Shaping a minibinder for a Kitasatospora DUF397 protein

The target, a DUF397 domain-containing protein from Kitasatospora: MPTQIPAPGTDRATWHKARASSGTGGCVEVADFGDLVAVRDSKDLQRPPHLYPRNAWRDFTSRLRALGAVPFTTGQIQVTITADGTIALHDLIHHMAPHHYTAFEWDCFLDGVRSLEPELACA

The starting binder, 87 residues long: NEQLQYSMQYVQMYLYARGPKSKAQERLYELAYEVDDYLYKGEEVPKKLLKEALKVAKEVRAKTKSKLLKEILDWAIFEIEEELAAQ

The two are predicted to dock like this:
Amino acid sequence: MPTQIPAPGTDRATWHKARASSGTGGCVEVADFGDLVAVRDSKDLQRPPHLYPRNAWRDFTSRLRALGAVPFTTGQIQVTITADGTIALHDLIHHMAPHHYTAFEWDCFLDGVRSLEPELACA
Amino acid sequence: NEQLQYSMQYVQMYLYARGPKSKAQERLYELAYEVDDYLYKGEEVPKKLLKEALKVAKEVRAKTKSKLLKEILDWAIFEIEEELAAQ
Repeated sequence: MPTQIPAPGTDRATWHKARASSGTGGCVEVADFGDLVAVRDSKDLQRPPHLYPRNAWRDFTSRLRALGAVPFTTGQIQVTITADGTIALHDLIHHMAPHHYTAFEWDCFLDGVRSLEPELACA
Repeated sequence: NEQLQYSMQYVQMYLYARGPKSKAQERLYELAYEVDDYLYKGEEVPKKLLKEALKVAKEVRAKTKSKLLKEILDWAIFEIEEELAAQ
């Protein structure tokens, strides 16, 4: 893992996190790749980001904003609560390992989504 | 082979998200899925499958104008060739 080349595009991307996430150990980070949205866990950069269709991520964040809670599924994107209380973000189409966030990290992201921080939805 | 699997996942995610733009890209998606599935199950990937994936990956790489897809395929081609050499 230490000699692993970063996944393509991640080194040149502009990564955004919720304003509330400043000063946290990790967070949900989102980058706009045009037709794609990249989503990662900033505390685990060895894990490749998930790449979603722009409209899929937009629909997911709109649903999250409306519900204000997890778990739920929107198309290919599912968010769950694990037995230890972490939040897991799943790609239901591909064999990607899910991203895991603490409840606090997720609450910061949720705050940004509900506050309509535009970079998070990539709408 | 973790790197091979990651590269196949990236091929799949990119082509799924943009939608394949050619029959070659549709075929490449299917091949990447099959390679990934073997690796996910902990099974050795058949050489015939790797050789076909390599051939189609090179075909798509040569034709695409997408810088990101070129980079993904450069990675995928390298990892397929490394796996073939190791088997």

The binder's first helix lies across target Leu36, Pro48 to Pro53 and Ile93 to Met96. Its second helix meets target His94 and His95, and its fourth meets target Pro8 and Arg12. All structures and binding outcomes here are computational estimates, and none has been measured. Each trial makes substitutions in the incumbent, the best binder so far.

1. Q: Is Q3G+M13F+E71Q predicted to strengthen or weaken the complex? Gln3 has no steady contact, Met13 nestles among target His50, Leu51, His94 and Met96, and Glu71 forms a salt bridge with target Arg12. A: It weakens the modelled complex greatly, leaving no reliable pose. A rigid ring may fit poorly where flexible methionine sat, and glutamine removes the bridge's negative charge.

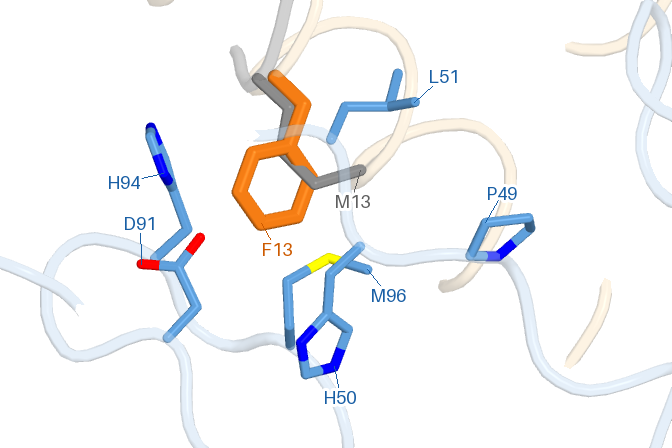
M13F near target His50, Leu51, His94 and Met96, with the old side chain gray, the new one orange and target residues blue. Dashes in these pictures mark polar contacts in a single prediction; a bond that most other predictions lack is treated as absent in the text.

2. Q: True or false: with Q3S+D36Y+D37H, predicted binding falls below the incumbent's? Gln3 is free of the target, Asp36 rests against target His95, and Asp37 grazes it. A: True, by a wide margin. Tyr36 only brushes His95 and His37 loses touch. Binder Gln12, Tyr29 and Tyr40 also lose their hold on target His94 and His95, suggesting that this edge is disturbed despite new contacts elsewhere.

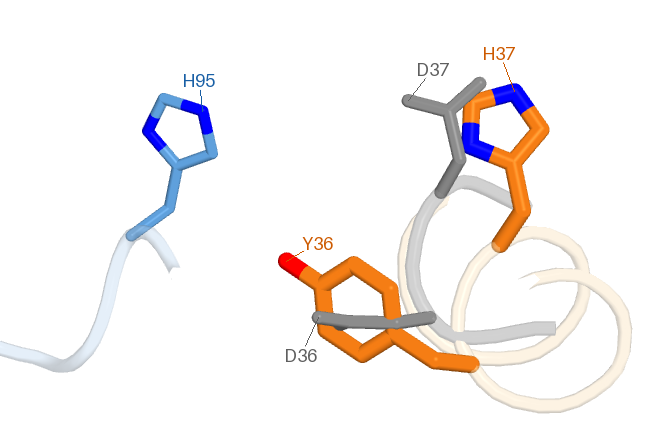
D36Y and D37H beside target His95.

3. Q: Does M13W+L68Y make the binder less effective in the model? Met13 sits between target Leu51 and His94, and Leu68 touches target Pro8. A: Yes, far less effective, with no dependable pose. Both replacements are bulky aromatics, so crowding is plausible at either site.

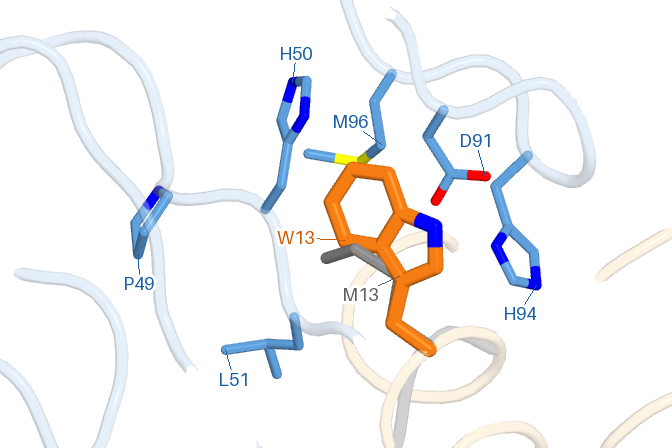
M13W overlaid on the incumbent's pose, near target His50, Leu51, His94 and Met96.

4. Q: Any predicted binding benefit from E2A+Q12L+L68I? Glu2 has no steady contact, Gln12 lies against target His94, and Leu68 meets target Pro8. A: None; it is a large liability. Ile68 keeps Pro8 and adds target Phe33, but Leu12 only skims His94, which also loses its hydrogen bond from binder Tyr29. That histidine may prefer a polar neighbour.

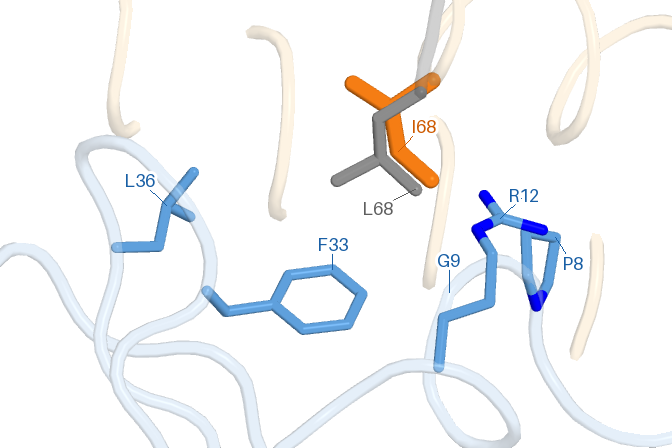
L68I near target Pro8, Arg12 and Phe33.

5. Q: Could you say whether Y6F+Y16L+R18L is favourable for predicted binding? Tyr6 touches target Pro48, Tyr16 spans target Pro53, Ile93 and His94, and Arg18 forms a salt bridge with target Asp35. A: No, it is strongly unfavourable, and the pose becomes uncertain. Two hydroxyls, a ring and a charge vanish together, so the cause cannot be isolated.

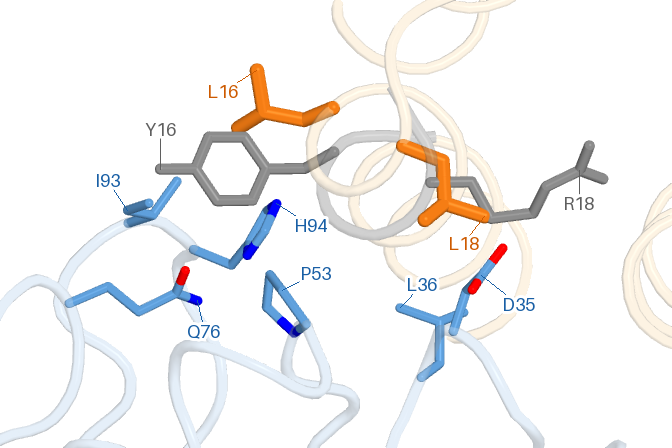
Y16L and R18L near target Asp35, Pro53, Ile93 and His94.

6. Q: Keep, cut or indifferent on M13Q+R18E+L68D? Met13 contacts target Leu51 and its neighbours, Arg18 pairs with target Asp35, and Leu68 touches target Pro8. A: Cut; predicted binding worsens sharply, and no trustworthy pose emerges. Two hydrophobic contacts turn polar, and Glu18 would likely repel Asp35.

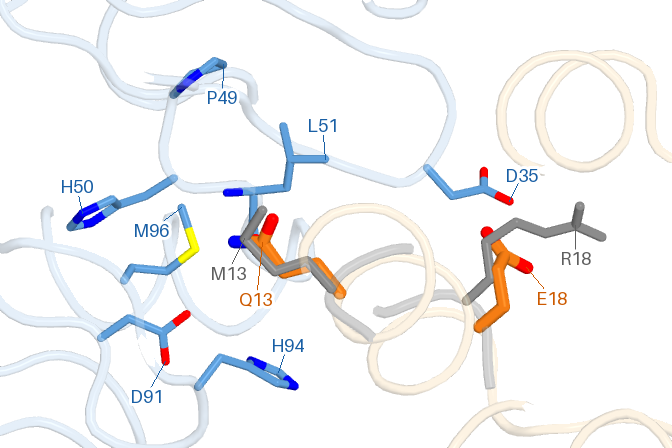
M13Q and R18E near target Asp35, His50, Leu51 and His94.

7. Q: Does Y14F+E44P+S66D strengthen or weaken the modelled complex? Tyr14 leans on target Leu36, while Glu44 and Ser66 sit in loops without steady target contacts. A: It strengthens it in the prediction, and all three substitutions join the incumbent. Phe14 keeps Leu36, a hydrophobic partner with no need for a hydroxyl. Binder Tyr10 now hydrogen-bonds to the backbone of target Pro49 and binder Trp75 reaches target Ala7, though binder Tyr29 loses its bond to target His94. Proline may also stiffen its loop, so the credit cannot be assigned.

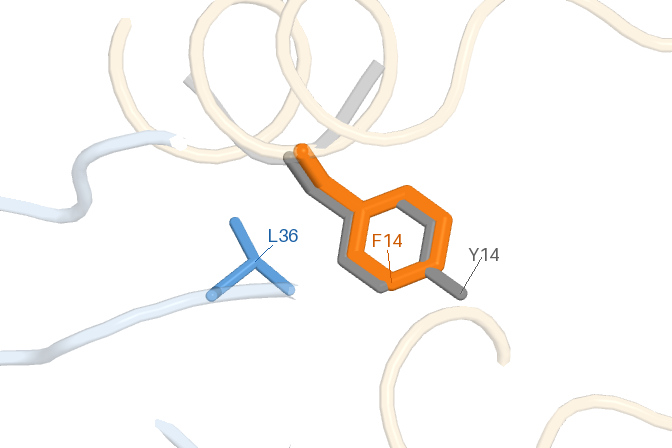
Y14F beside target Leu36.

8. Q: True or false: Y6D+K41E+E82A is predicted to bind less well than the incumbent? Tyr6 covers target Pro48, while Lys41 and Glu82 have no steady partner on the target. A: True, it binds less well in the model. Asp6 still meets Pro48, but binder Trp75 loses target Ala7. A small charged group is probably a poor replacement for a ring against proline.

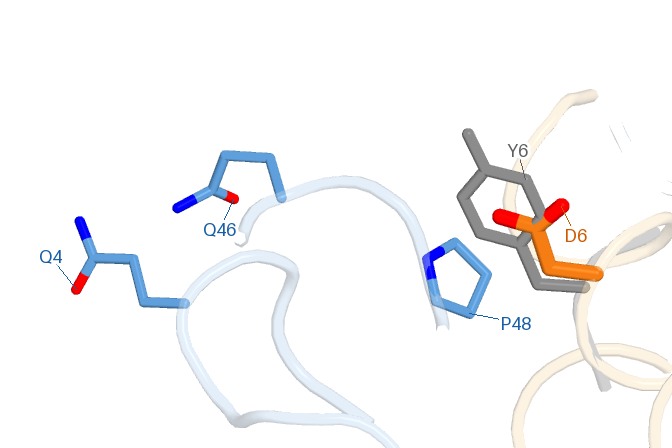
Y6D near target Gln4, Gln46 and Pro48.

9. Q: Does Y6D+Y38K lower the binder's predicted effectiveness? Tyr6 contacts target Pro48, and Tyr38 has no lasting target contact. A: Yes, greatly. Asp6 again reaches Pro48 and the other contacts hold, so they do not explain why this drop exceeds the last. Tyr38 may help support the binder's own fold.

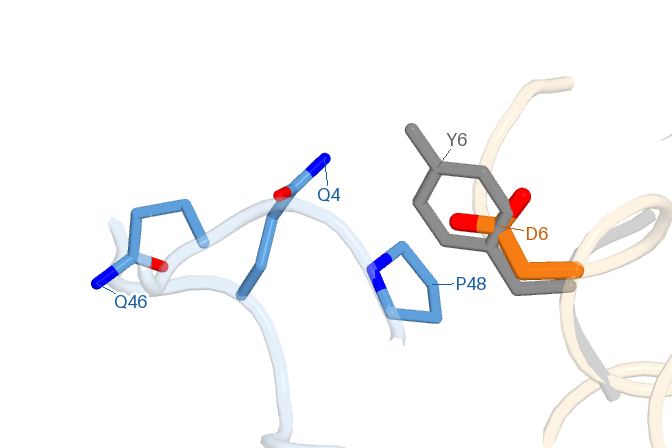
Y6D with target Gln4, Gln46 and Pro48.

10. Q: Any modelled gain from M13A+D37N+W75M? Met13 touches target His50, Leu51, His94 and Met96, Asp37 grazes target His95, and Trp75 covers target Ala7 and Pro8. A: None; predicted binding is much worse. Ala13 retains only Leu51, Asn37 loses touch, and Met75 trades Ala7 for target Ile5. Alanine probably leaves a gap in the middle of the interface.

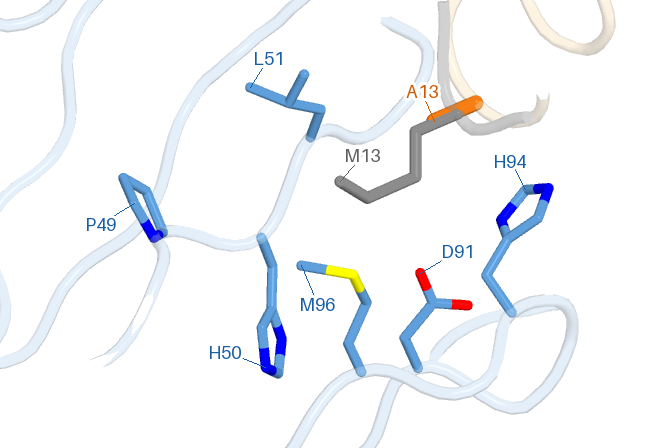
M13A among target His50, Leu51, His94 and Met96.

11. Q: Would Y6L+P44E+F78A be a favourable change for predicted binding? Tyr6 rests on target Pro48, and neither Pro44 nor Phe78 steadily contacts the target. A: No, unfavourable. Leu6 keeps Pro48, but binder Tyr10 loses target Pro8 and binder Trp75 loses target Ala7. Leucine may cover proline less well than a flat ring does, and undoing the loop substitution could also contribute.

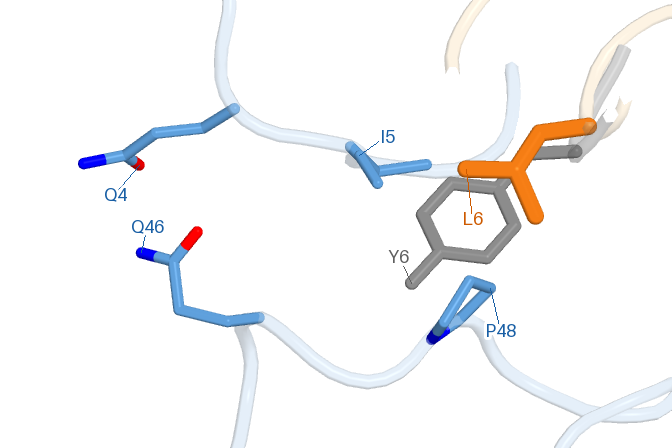
Y6L near target Ile5, Gln46 and Pro48.

12. Q: What is the call on D37S+E71N: keep, cut or indifferent? Asp37 brushes target His95, while Glu71 touches target Pro8 and pairs with target Arg12. A: Cut; computed binding falls steeply. Ser37 still brushes His95 and Asn71 keeps Pro8, but the salt bridge disappears and binder Leu68 leaves Pro8. Losing the charge pair is the likeliest cause, as asparagine is both shorter and neutral.

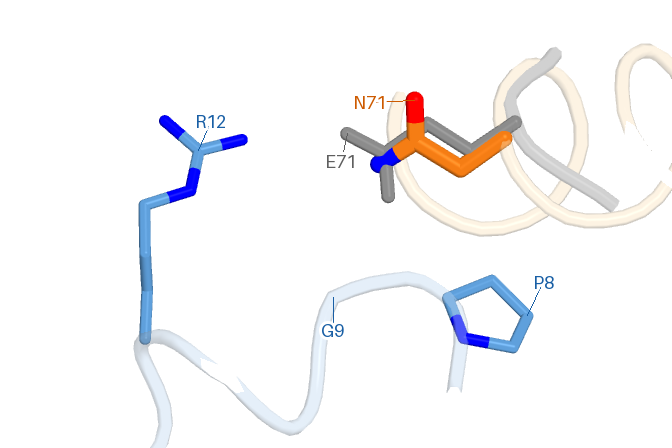
E71N near target Pro8, Gly9 and Arg12.

13. Q: Is the predicted complex stronger or weaker with F14V+Y16F? Phe14 meets target Leu36, and Tyr16 lies across target Pro53, Ile93 and His94. A: Weaker. Phe16 keeps the same partners, but Val14 only grazes target Leu36 and Leu51, and binder Tyr10 and Leu68 lose target Pro8. Valine seems too short, although the missing hydroxyl at 16 may matter too.

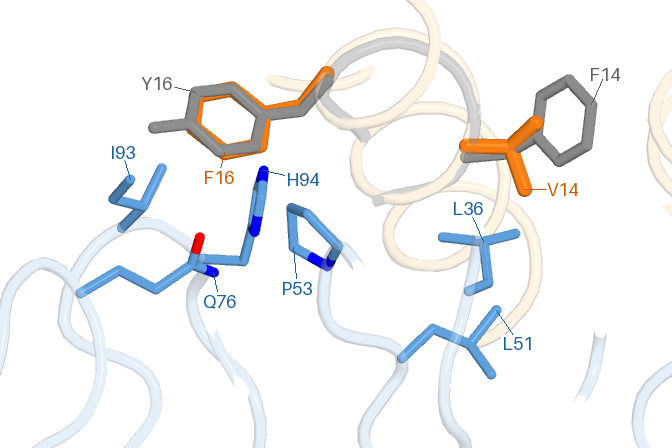
F14V and Y16F near target Leu36, Leu51, Pro53, Ile93 and His94.

14. Q: True or false: Y6F+M13L+L68E lowers predicted binding? Tyr6 touches target Pro48, Met13 sits amid target His50, Leu51, His94 and Met96, and Leu68 meets target Pro8 and Phe33. A: True, and severely; the binder cannot be placed with confidence. Branched leucine may not mimic methionine, and Glu68 brings charge to a hydrophobic patch.

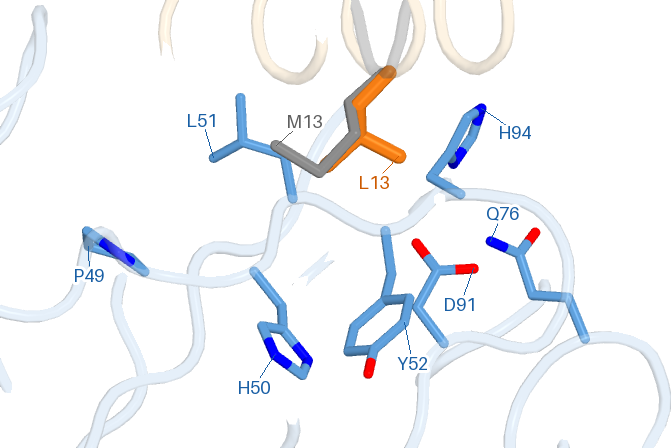
M13L overlaid on the incumbent's pose, near target His50, Leu51 and His94.

15. Q: Does L73A+F78A make the binder less effective in the prediction? Leu73 and Phe78 are both in the fourth helix, without steady target contacts. A: No, it is predicted to be more effective, and this becomes the incumbent. Neither alanine contacts the target. Binder Tyr6 adds target Arg47, Tyr10 moves its backbone hydrogen bond from target Pro49 to Pro8, and binder Lys67 no longer sits close to the like charge of target Arg12. Smaller, helix-friendly side chains may let the fold settle differently. F78A also appeared in trial 11, so it does not ensure a gain.

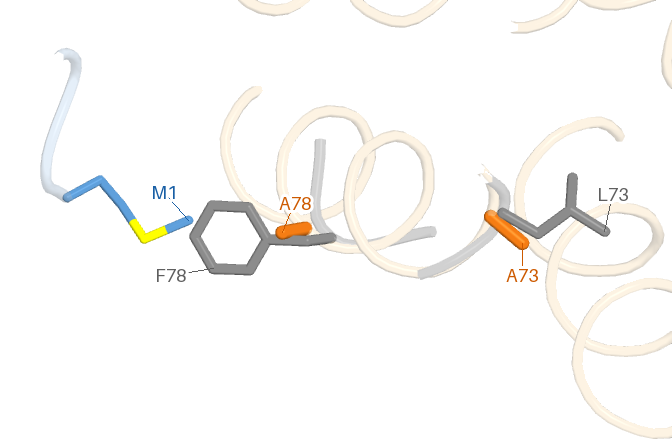
L73A and F78A, with target Met1.

16. Q: Any expected binding benefit from Y10I+Q12K+E82T? Tyr10 touches target Ala7, Pro8, Pro48, Pro49 and Leu51 and hydrogen-bonds to the Pro8 backbone. Gln12 meets target His94, and Glu82 has no steady contact. A: None; it is a major liability, with no credible pose. Isoleucine lacks tyrosine's reach and hydroxyl, which probably matters most, though Lys12 also adds charge beside His94.

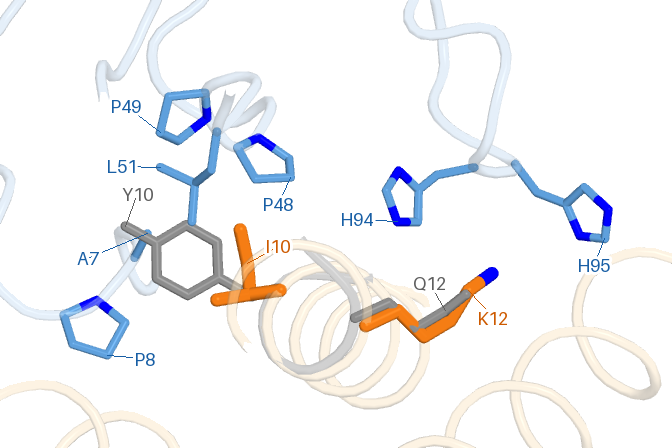
Y10I and Q12K near target Pro8, Pro48, Pro49, Leu51 and His94.

17. Q: Could Q9E+A17G+L68E be favourable for modelled binding? Gln9 hydrogen-bonds to the backbone of target His95 and touches target Met96, Ala17 fits against target Leu36 and Pro53, and Leu68 meets target Pro8. A: No, it is very unfavourable, and the pose is unresolved. Glutamate cannot donate a hydrogen bond as glutamine can, glycine tends to loosen helices, and Glu68 again charges a hydrophobic contact. Any could be responsible.

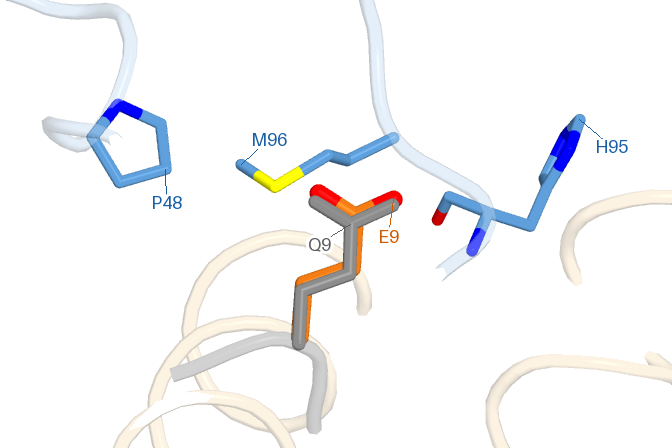
Q9E near target Pro48, His95 and Met96.

18. Q: Keep, cut or indifferent on Y10L+D36K+Y40Q? Tyr10 links target Pro8 with Pro48, Pro49 and Leu51, while Asp36 and Tyr40 flank target His95. A: Cut; predicted binding drops heavily, without a convincing pose. Leucine probably cannot span tyrosine's site either, but His95 also loses both an acidic and an aromatic neighbour.

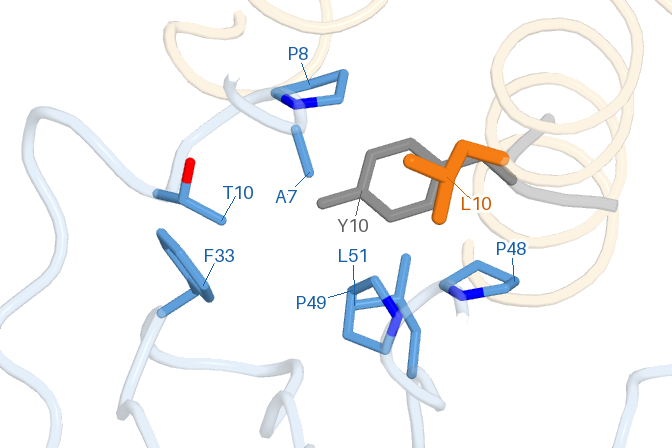
Y10L near target Ala7, Pro8, Pro48, Pro49 and Leu51.

19. Q: Does Y6I+F14R+E79Q strengthen or weaken the computed complex? Tyr6 touches target Arg47 and Pro48, Phe14 meets target Leu36, and Glu79 has no steady contact. A: It weakens predicted binding greatly. Arg14 keeps Leu36 and gains a salt bridge to target Asp35, but Ile6 loses Arg47, and binder Tyr10 loses target Pro48 and Pro49 while its hydrogen bond shifts back to Pro49. The new charge pair apparently cannot make up for the lost packing.

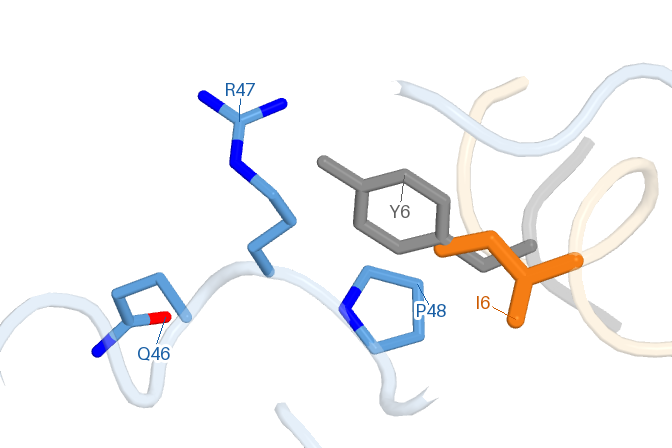
Y6I near target Gln46, Arg47 and Pro48.

The best design overall comes from trial 15 and carries Y14F+E44P+S66D+L73A+F78A. Its interface is confidently modelled, and it is predicted to bind far better than the starting design.

Its sequence: NEQLQYSMQYVQMFLYARGPKSKAQERLYELAYEVDDYLYKGEPVPKKLLKEALKVAKEVRAKTKDKLLKEIADWAIAEIEEELAAQ

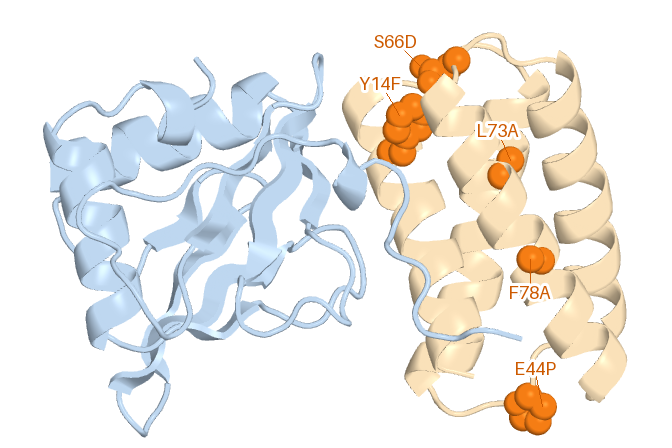
The final complex, with the target pale blue, the binder pale orange and side chains that differ from the start as orange spheres.

What does this target want? Every trial combines substitutions, so the preferences at single positions are inferences. The predictions favor a largely aromatic and hydrophobic first helix: Tyr6 over target Pro48, Tyr10 bridging target Pro8 and Pro48 to Leu51, and flexible Met13 between target Leu51 and His94. Binder Phe14, Tyr16 and small Ala17 cover target Leu36, Pro53 and Ile93.

Around target His94 and His95, they favor keeping polar Gln9, Gln12 and Asp36, along with Tyr29 and Tyr40. Target Pro8 suits the hydrophobic binder residues Leu68, Ile72 and Trp75, and target Arg12 suits an acid at binder position 71.

The predictions argue against replacing Met13, trading interface rings for smaller side chains, putting charge at 68 or neutralizing Glu71. Positions outside the interface deserve attention too, since four of the five retained substitutions make no steady contact with the target.